# Antibody contacts on a putative pterin-4-alpha-carbinolamine dehydratase

The target is a bacterial protein annotated as a putative pterin-4-alpha-carbinolamine dehydratase. The site comprises a helix rich in charged residues, a nearby strand and the adjoining loops.

Target sequence: MQCNLASKECIPCKGDVPPLAEKELADLLENLGNSWEVAEGKKLTKEYKFGNFREALAFTNRVGELAESQGHHPEIHLAWGRVKLVIRTHKIDGLTESDFILAAKADQLPR

The binder is an antibody Fv, with each chain numbered sequentially rather than by an antibody numbering scheme.

Starting sequences: VH: EVQLVQSGAEVKKPGESLNISCKASGYSFTEYFIAWVRQLPGKGLEWMGIIYPGDGSTRYSPSFQGQVTISADKSISTAYLQWRSLKASDSAVYYCARVSLAKPREPLWGRGTLVTVSS VL: QSVLTQPPSVSGAPGQRVTISCAGSSSNSGRYNFEYWYQQLPGTAPKLLIYGSNQRASGVPDRFSGSKSGTSASLAITGLQAEDEADYYCQSHDFSGTLRLVFGTGTKVTVL

Predicted structure:
């Protein structure tokens, strides 16, 4: 398991990709850290907090640009003073390494 | 039936070695983590370490790093907790538990192994 | 290191509601993935009540419920019964470095 997820690139899923095994998920979560949770066993979620709506909106736009550059897109839930990200691989209704890569890159974005 | 069967109670002297076991049945031993937990008399639960039997990888609590060895034998679906040299302060009940770290699954606990270390 | 703090004891009369808090430090609150709650009767192994922060384990009555808010988790017991007198522990996973499992300090529930 590599220690620097944010330096990797998301890989488009073109065929069937098996869901990550329990150990792989645990290792990726350990490397990712920073308040990410696995919801429903299928999604990565994290809420970022901000001092106001303008800051949250700016972060939302930066996440959007990141998602486009990686070809991997989260749900982005914007509200006053907070942004919640929900990341998963729709093709398998679950998680792949790319989900964790996107999460790690999002954590490095300016707040 | 899914279960973890732990080895029996132990009475030891300081300085002796000890290897206690946790035998899994009814599930795929290599696909889940096994954790070891200590409970000192009258005290709470303390995590000691964890192993993934599928690849043998381990993580230790800082308090137990270098104090115990955790291992597993896949051929008999058994995890082990081993001391090279016991101390009187190691007198406790030791539990093994099957846990899932990344998914919200029910953990499964063994019944515990009582270890008494006295001179 | 990570600590999950619980009140040492809580008490209630039969039929009443009690709650047990489980508080992580504010610096570590977002690093825990799942909250678990265990009941431990004297001389026995811990019995799972709640996993995934709010899901009841098989066979656990619906008068036990779990919740999580920010840095804290809570176990609620409604309709308190004599057999609920036990020690209760919360537990979580800490991924803020090398993986660790963290147990709460424990709460004794007394039924009056």
């Amino acid at each position: 398991m590599q220690c620097n997820l944010a330096s990797k690139e998301c890989i488009p899923c073109k065929g069937d990709v098996p869901p990550l095994a329990e150990k792989e998920l645990a290792d990726l979560l350990e490397n990712l850290g920073n308040s990410w949770e696995v919801a429903e066993g299928k999604k990565l979620t994290k809420e970022y907090k901000f001092g106001n709506f303008r800051e949250a909106l700016a972060f939302t736009n930066r996440v959007g640009e990141l998602a486009e550059s990686q070809g991997h897109h989260p749900e982005i839930h914007l509200a006053w003073g907070r942004v919640k990200l929900v990341i998963r691989t729709h093709k398998i209704d679950g998680l792949t390494e790319s989900d964790f890569i996107l999460a790690a890159k999002a954590d490095q974005l300016p707040r | 039936e899914v279960q973890l069967v732990q080895s029996g109670a132990e009475v030891k002297k300081p300085g002796e070695s000890l290897n206690i076991s946790c035998k899994a049945s009814g599930y795929s031993f290599t696909e889940y983590f096994i954790a070891w937990v200590r409970q000192l008399p009258g005290k709470g639960l303390e995590w000691m370490g964890i192993i993934y039997p599928g690849d043998g990888s381990t993580r230790y609590s800082p308090s137990f790093q270098g104090q115990v060895t955790i291992s597993a034998d896949k051929s008999i679906s058994t995890a082990y907790l081993q001391w090279r040299s016991l101390k009187a302060s190691d007198s406790a009940v030791y539990y093994c538990a099957r846990v899932s770290l990344a998914k919200p699954r029910e953990p499964l606990w063994g019944r515990g192994t009582l270890v008494t270390v006295s001179s | 290191q990570s600590v999950l703090t619980q009140p040492p004891s809580v008490s209630g009369a039969p039929g009443q509601r009690v709650t047990i808090s489980c508080a992580g430090s504010s610096s570590n609150s977002g690093r825990y993935n799942f909250e678990y709650w265990y009941q431990q009767l004297p001389g026995t192994a811990p019995k799972l009540l709640i996993y995934g922060s709010n899901q009841r384990a098989s066979g656990v009555p619906d008068r036990f419920s779990g919740s999580k808010s920010g840095t804290s988790a809570s176990l609620a017991i409604t309709g308190l019964q004599a057999e609920d007198e036990a020690d209760y522990y919360c537990q979580s996973h800490d991924f803020s470095g090398t993986l660790r499992l963290v147990f709460g300090t424990g709460t004794k529930v007394t039924v009056l």

All structures and binding outcomes here are computed, and none is measured. Each step is made on, and compared with, the working design, the best variant so far.

## The helix face

Step 1 combines heavy-chain L101N with light-chain F95K and L99N, and predicted binding is reduced. In the starting design, heavy-chain L101 rests on target A26, light-chain F95 covers target A26, L29 and E30, and light-chain L99 lies against target E30. The variant cannot be placed reliably. Losing nonpolar cover on the helix is a plausible cause, though no substitution is isolated.

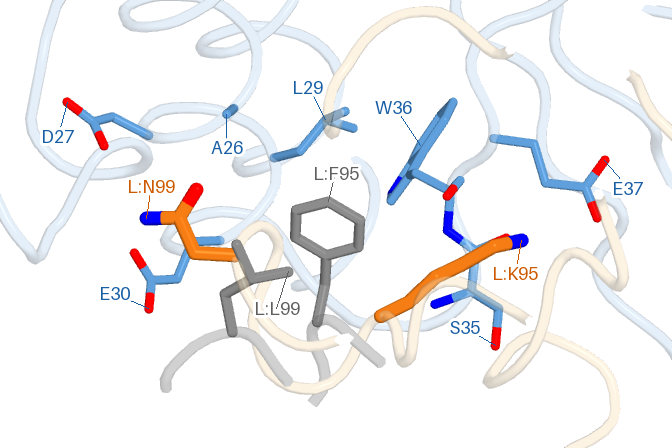
Light-chain F95K and L99N, overlaid on the earlier pose near target A26, L29 and E30, with old side chains gray, new ones orange and target residues blue. Only one of the repeated predictions is pictured each time, with dashes for its possible hydrogen bonds; the description keeps to bonds found in a majority of the models.

Step 2, heavy-chain Y52Q and R59K with light-chain L99N, ranks far worse. It removes the tyrosine ring lying against target K23 and the arginine that forms salt bridges with target D27 and E30. Lysine keeps the charge but lacks arginine's broad hydrogen-bonding group. With no dependable model of the complex, the damage cannot be apportioned.

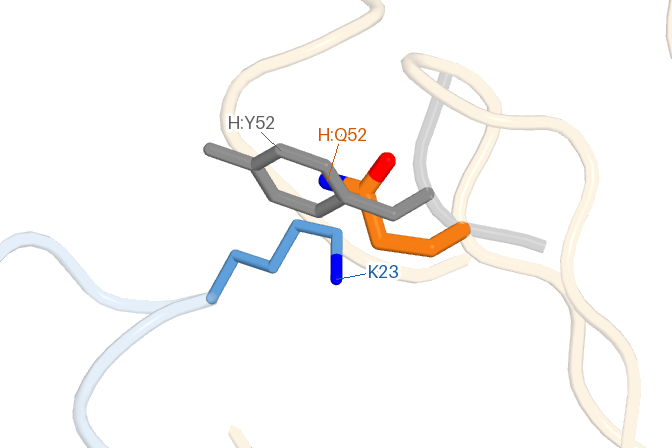
Heavy-chain Y52Q beside target K23.

In step 3, heavy-chain R59P alone is predicted to be harmful. Proline makes no lasting target contact, so the salt bridges to target D27 and E30 disappear. This suggests that the acidic patch benefits from a positive partner, although proline may also distort the antibody's backbone.

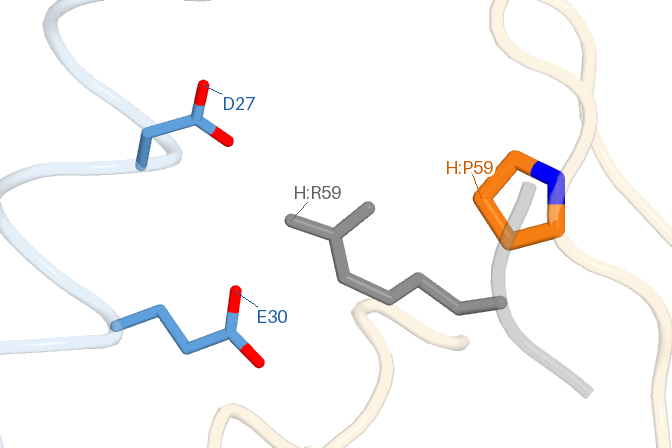
Heavy-chain R59P with target D27 and E30.

## The start of the helix and its surroundings

Step 4 introduces heavy-chain A102R, and predicted binding is improved. The alanine in CDR-H3 touches target L25 and hydrogen-bonds through its backbone to target E22. Arginine keeps that bond, lies along target A21 and E22, and adds a hydrogen bond to the backbone of target L20. Its longer reach may explain the gain, and it enters the working design.

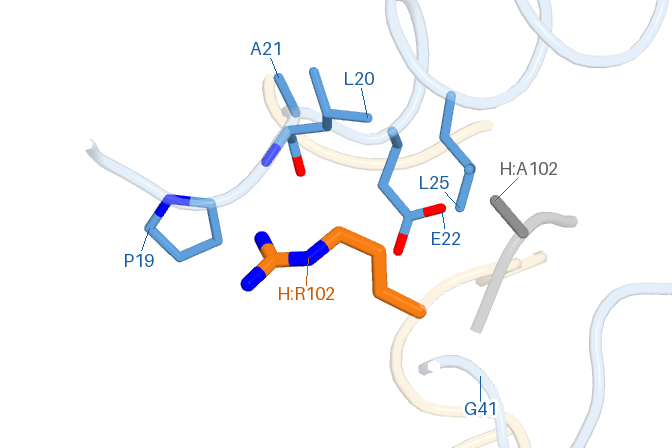
Heavy-chain A102R near target L20, A21, E22 and L25, with the old binder superimposed on the new pose.

Step 5 makes heavy-chain R102L and R105E with light-chain N28D and L99P, leaving predicted binding essentially unchanged. The new heavy-chain leucine gives up the bond to target L20 but nestles against target A21, E22 and L25, so packing may serve here in place of charge. The proline loses the backbone bond to target E30, and neither new acid engages the target. The set is not retained.

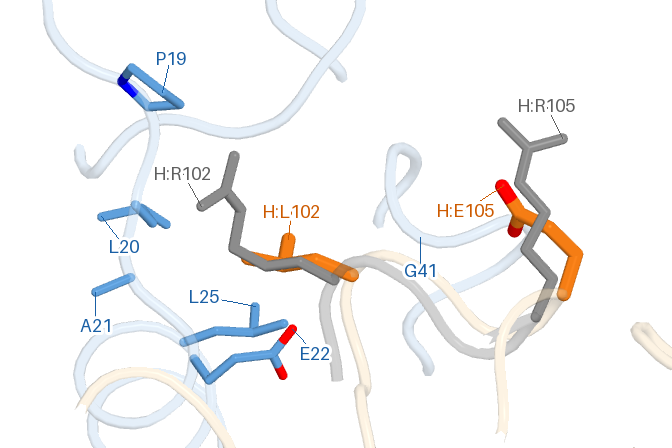
Heavy-chain R102L and R105E with target L20, A21, E22 and L25.

Heavy-chain L101D, in step 6, is predicted to be severely damaging. The leucine sits on target L25 and A26 while its backbone bonds to target E22. No credible pose emerges for the aspartate variant, probably because it puts a charge on a nonpolar patch beside a glutamate.

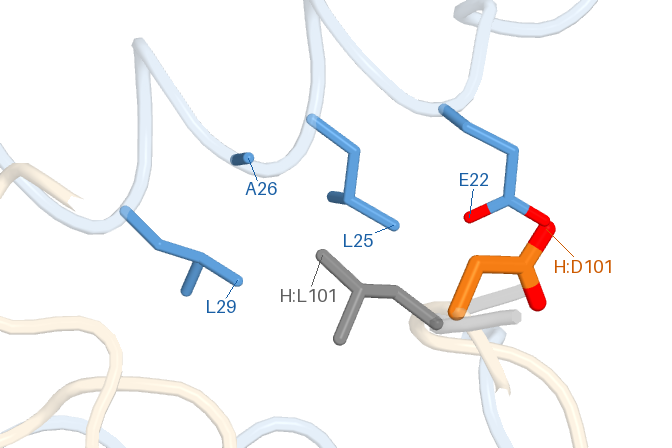
Heavy-chain L101D, overlaid on the earlier pose among target E22, L25, A26 and L29.

Step 7, heavy-chain E31Y, is disfavored by the calculation. Both side chains only graze target E22. Elsewhere, heavy-chain R59 loses its salt bridge to target D27 and light-chain L99 its backbone bond to target E30. The same losses occur in step 5 without a net penalty, so the contacts leave this result unexplained.

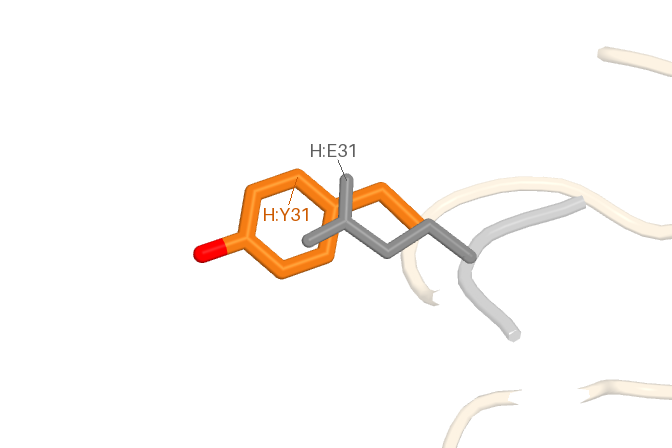
Heavy-chain E31Y, with no target residue near enough to draw.

## The strand, the loops and the helix rim

Step 8 joins heavy-chain G56S and R105E to light-chain Q55K and S96E, and it ranks better. At light-chain position 55, a glutamine with no steady contact gives way to a lysine that forms a salt bridge with target E40. The other light-chain substitution gives up a contact with target N34, while both heavy-chain positions stay clear of the target. The salt bridge is the likeliest contributor, but it is not tested alone. All four substitutions are carried forward.

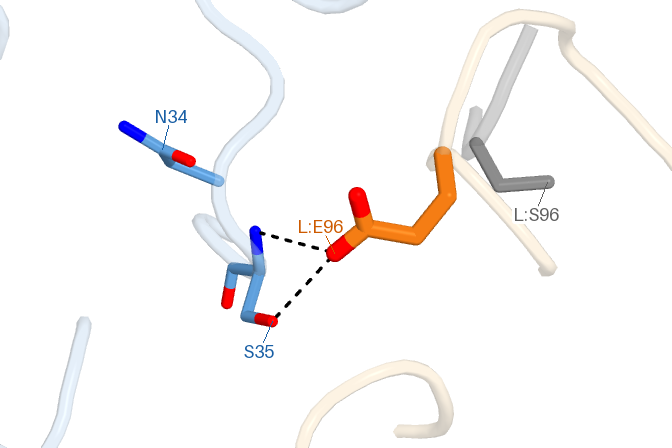
Light-chain S96E near target N34 and S35.

In step 9, heavy-chain E31K and Y32P with light-chain N33L and F95T are predicted to be tolerated, ranking about level. The proline largely loses the tyrosine's contact with target E22, which the lysine only brushes. The threonine abandons target L29, but the new leucine reaches it while keeping the asparagine's contact with target E37. One nonpolar contact may compensate for the other. The working design stays as it is.

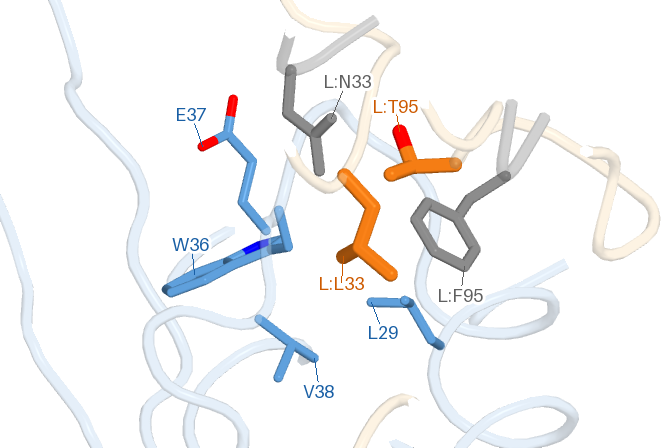
Light-chain N33L and F95T near target L29, W36, E37 and V38, with the old binder superimposed on the new pose.

Step 10 combines heavy-chain E31D, Y52W and R102G with light-chain L99P, and predicted binding is sharply reduced. Glycine preserves the backbone bond to target E22 but loses the arginine's packing there and its bond to target L20. Tryptophan spans target E22 and K23, while heavy-chain Y32 and F33 lose their respective contacts with those residues. The aspartate and proline replace only marginal contacts. A missing side chain in CDR-H3 and crowding by the larger ring are both possible causes.

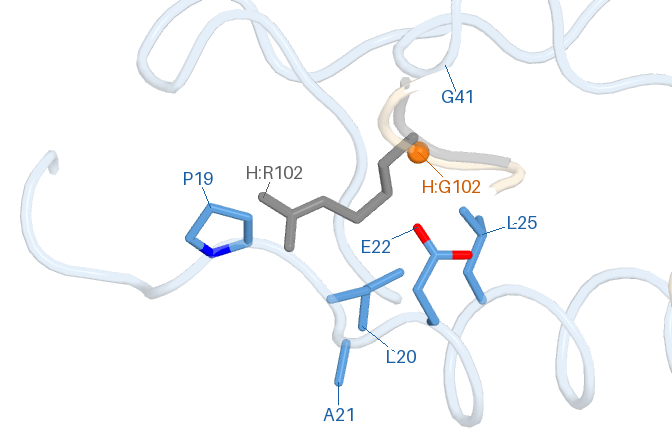
Heavy-chain R102G near target L20, A21 and E22.

Heavy-chain K103N, step 11, is predicted to be harmless, with no clear gain, and is not kept. Lysine and asparagine alike make only glancing contact with target E22, so this side chain appears to contribute little.

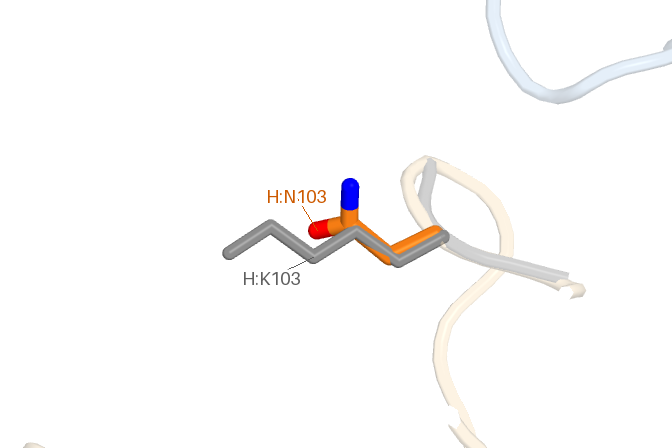
Heavy-chain K103N, with no target residue within drawing range.

## The charged residues along the helix

Step 12 brings heavy-chain D55L, S100N and R102F together with light-chain N33S, and the calculation strongly disfavors it. The original residues supply, respectively, a salt bridge to target K23, a hydrogen bond to target E22, contacts with target L20 and E22, and packing on target E37. The variant's placement is uncertain. Leucine cannot pair with a lysine's charge, but any of the substitutions could contribute.

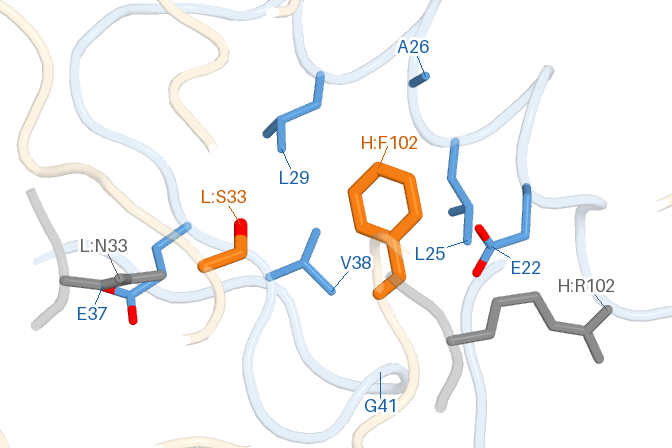
Heavy-chain R102F and light-chain N33S with target E22, L25, E37 and V38.

Step 13, heavy-chain S28T and S57D with light-chain H93D, is predicted to be advantageous. In the working design, heavy-chain S57 scarcely reaches target K23, whereas the aspartate lies against it and forms a salt bridge, despite approaching the like-charged target D27. The other substituted positions make no steady target contact. Heavy-chain R59 also regains its salt bridge to target D27, and light-chain T98 picks up contacts with target A26 and E30. Better charge matching is a reasonable inference, though the aspartate is not isolated. All three substitutions are adopted.

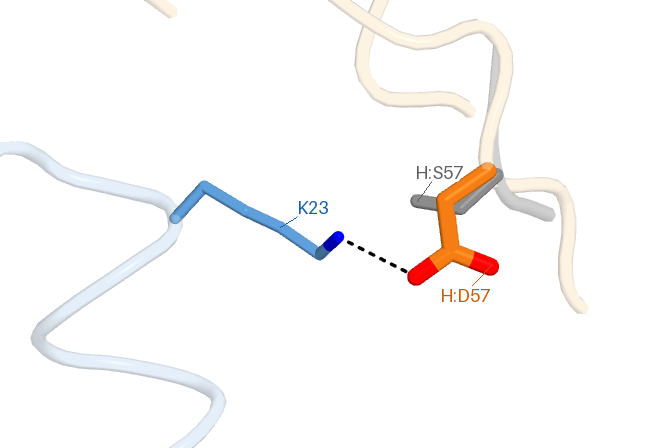
Heavy-chain S57D beside target K23.

With heavy-chain D57N, S100R, L101I and R102L in step 14, predicted binding is greatly reduced. Asparagine removes a charge facing target K23, and the other substitutions remodel the CDR-H3 segment that holds target E22, L25 and A26. No trustworthy pose results. Since R102L is part of a tolerated set in step 5, suspicion falls more on the lost charge, the bulky arginine or the differently branched isoleucine.

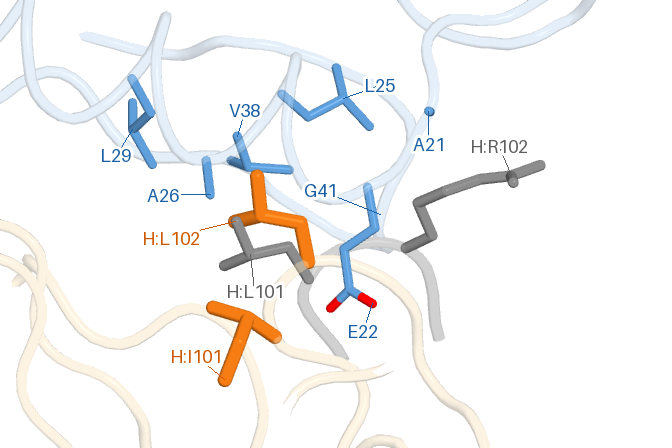
Heavy-chain L101I and R102L near target A21, E22, L25 and A26.

Step 15 combines heavy-chain E31R, F33Y and L101R with light-chain Y32K and ranks much worse. Heavy-chain R31 gains hydrogen bonds to the backbone of target P19 and E22. However, heavy-chain Y33 loses the phenylalanine's contact with target A26, and heavy-chain R101 leaves target L25 and A26 for L29. The light-chain lysine loses a faint contact with target E37. The new polar bonds seem unable to offset the lost nonpolar packing.

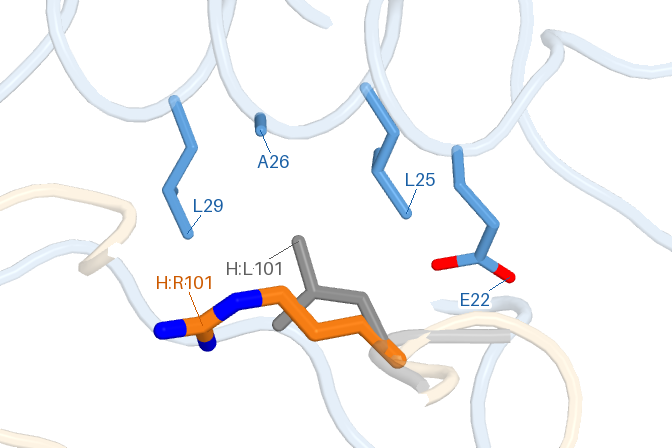
Heavy-chain L101R with target E22, L25, A26 and L29.

## The assembled interface

The best design is that of step 13, which ranks far better than the start and has a confidently predicted interface. It carries heavy-chain S28T, G56S, S57D, A102R and R105E, and light-chain Q55K, H93D and S96E.

Final sequences: VH: EVQLVQSGAEVKKPGESLNISCKASGYTFTEYFIAWVRQLPGKGLEWMGIIYPGDSDTRYSPSFQGQVTISADKSISTAYLQWRSLKASDSAVYYCARVSLRKPEEPLWGRGTLVTVSS VL: QSVLTQPPSVSGAPGQRVTISCAGSSSNSGRYNFEYWYQQLPGTAPKLLIYGSNKRASGVPDRFSGSKSGTSASLAITGLQAEDEADYYCQSDDFEGTLRLVFGTGTKVTVL

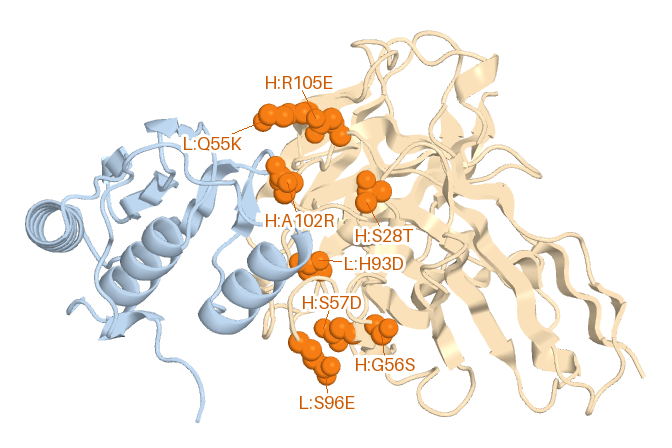
The final complex, with the target pale blue, the binder pale orange and side chains that differ from the start as orange spheres.

The predictions favor nonpolar packing on the helix, surrounded by complementary charges. Heavy-chain L101 covers target L25 and A26, with F33 alongside, and every variant replacing that leucine ranks worse. Target E22 takes hydrogen bonds from heavy-chain S100 and the backbone of positions 101 and 102. At heavy-chain position 102, arginine is favored over alanine, and leucine may also serve.

Around this core, the favored arrangement meets target K23 with heavy-chain Y52 and the acids D55 and D57, and target D27 and E30 with heavy-chain R59. Light-chain K55 and framework K68 pair with target E40 and E37, while light-chain T98 lies across target A26, L29 and E30. The predictions argue against aspartate at heavy-chain position 101, proline at 59 and tyrosine at 31. Less certainly, because the evidence comes from combined substitutions, they also discourage glycine at heavy-chain position 102, bulkier residues at 100 and removal of the acids facing target K23.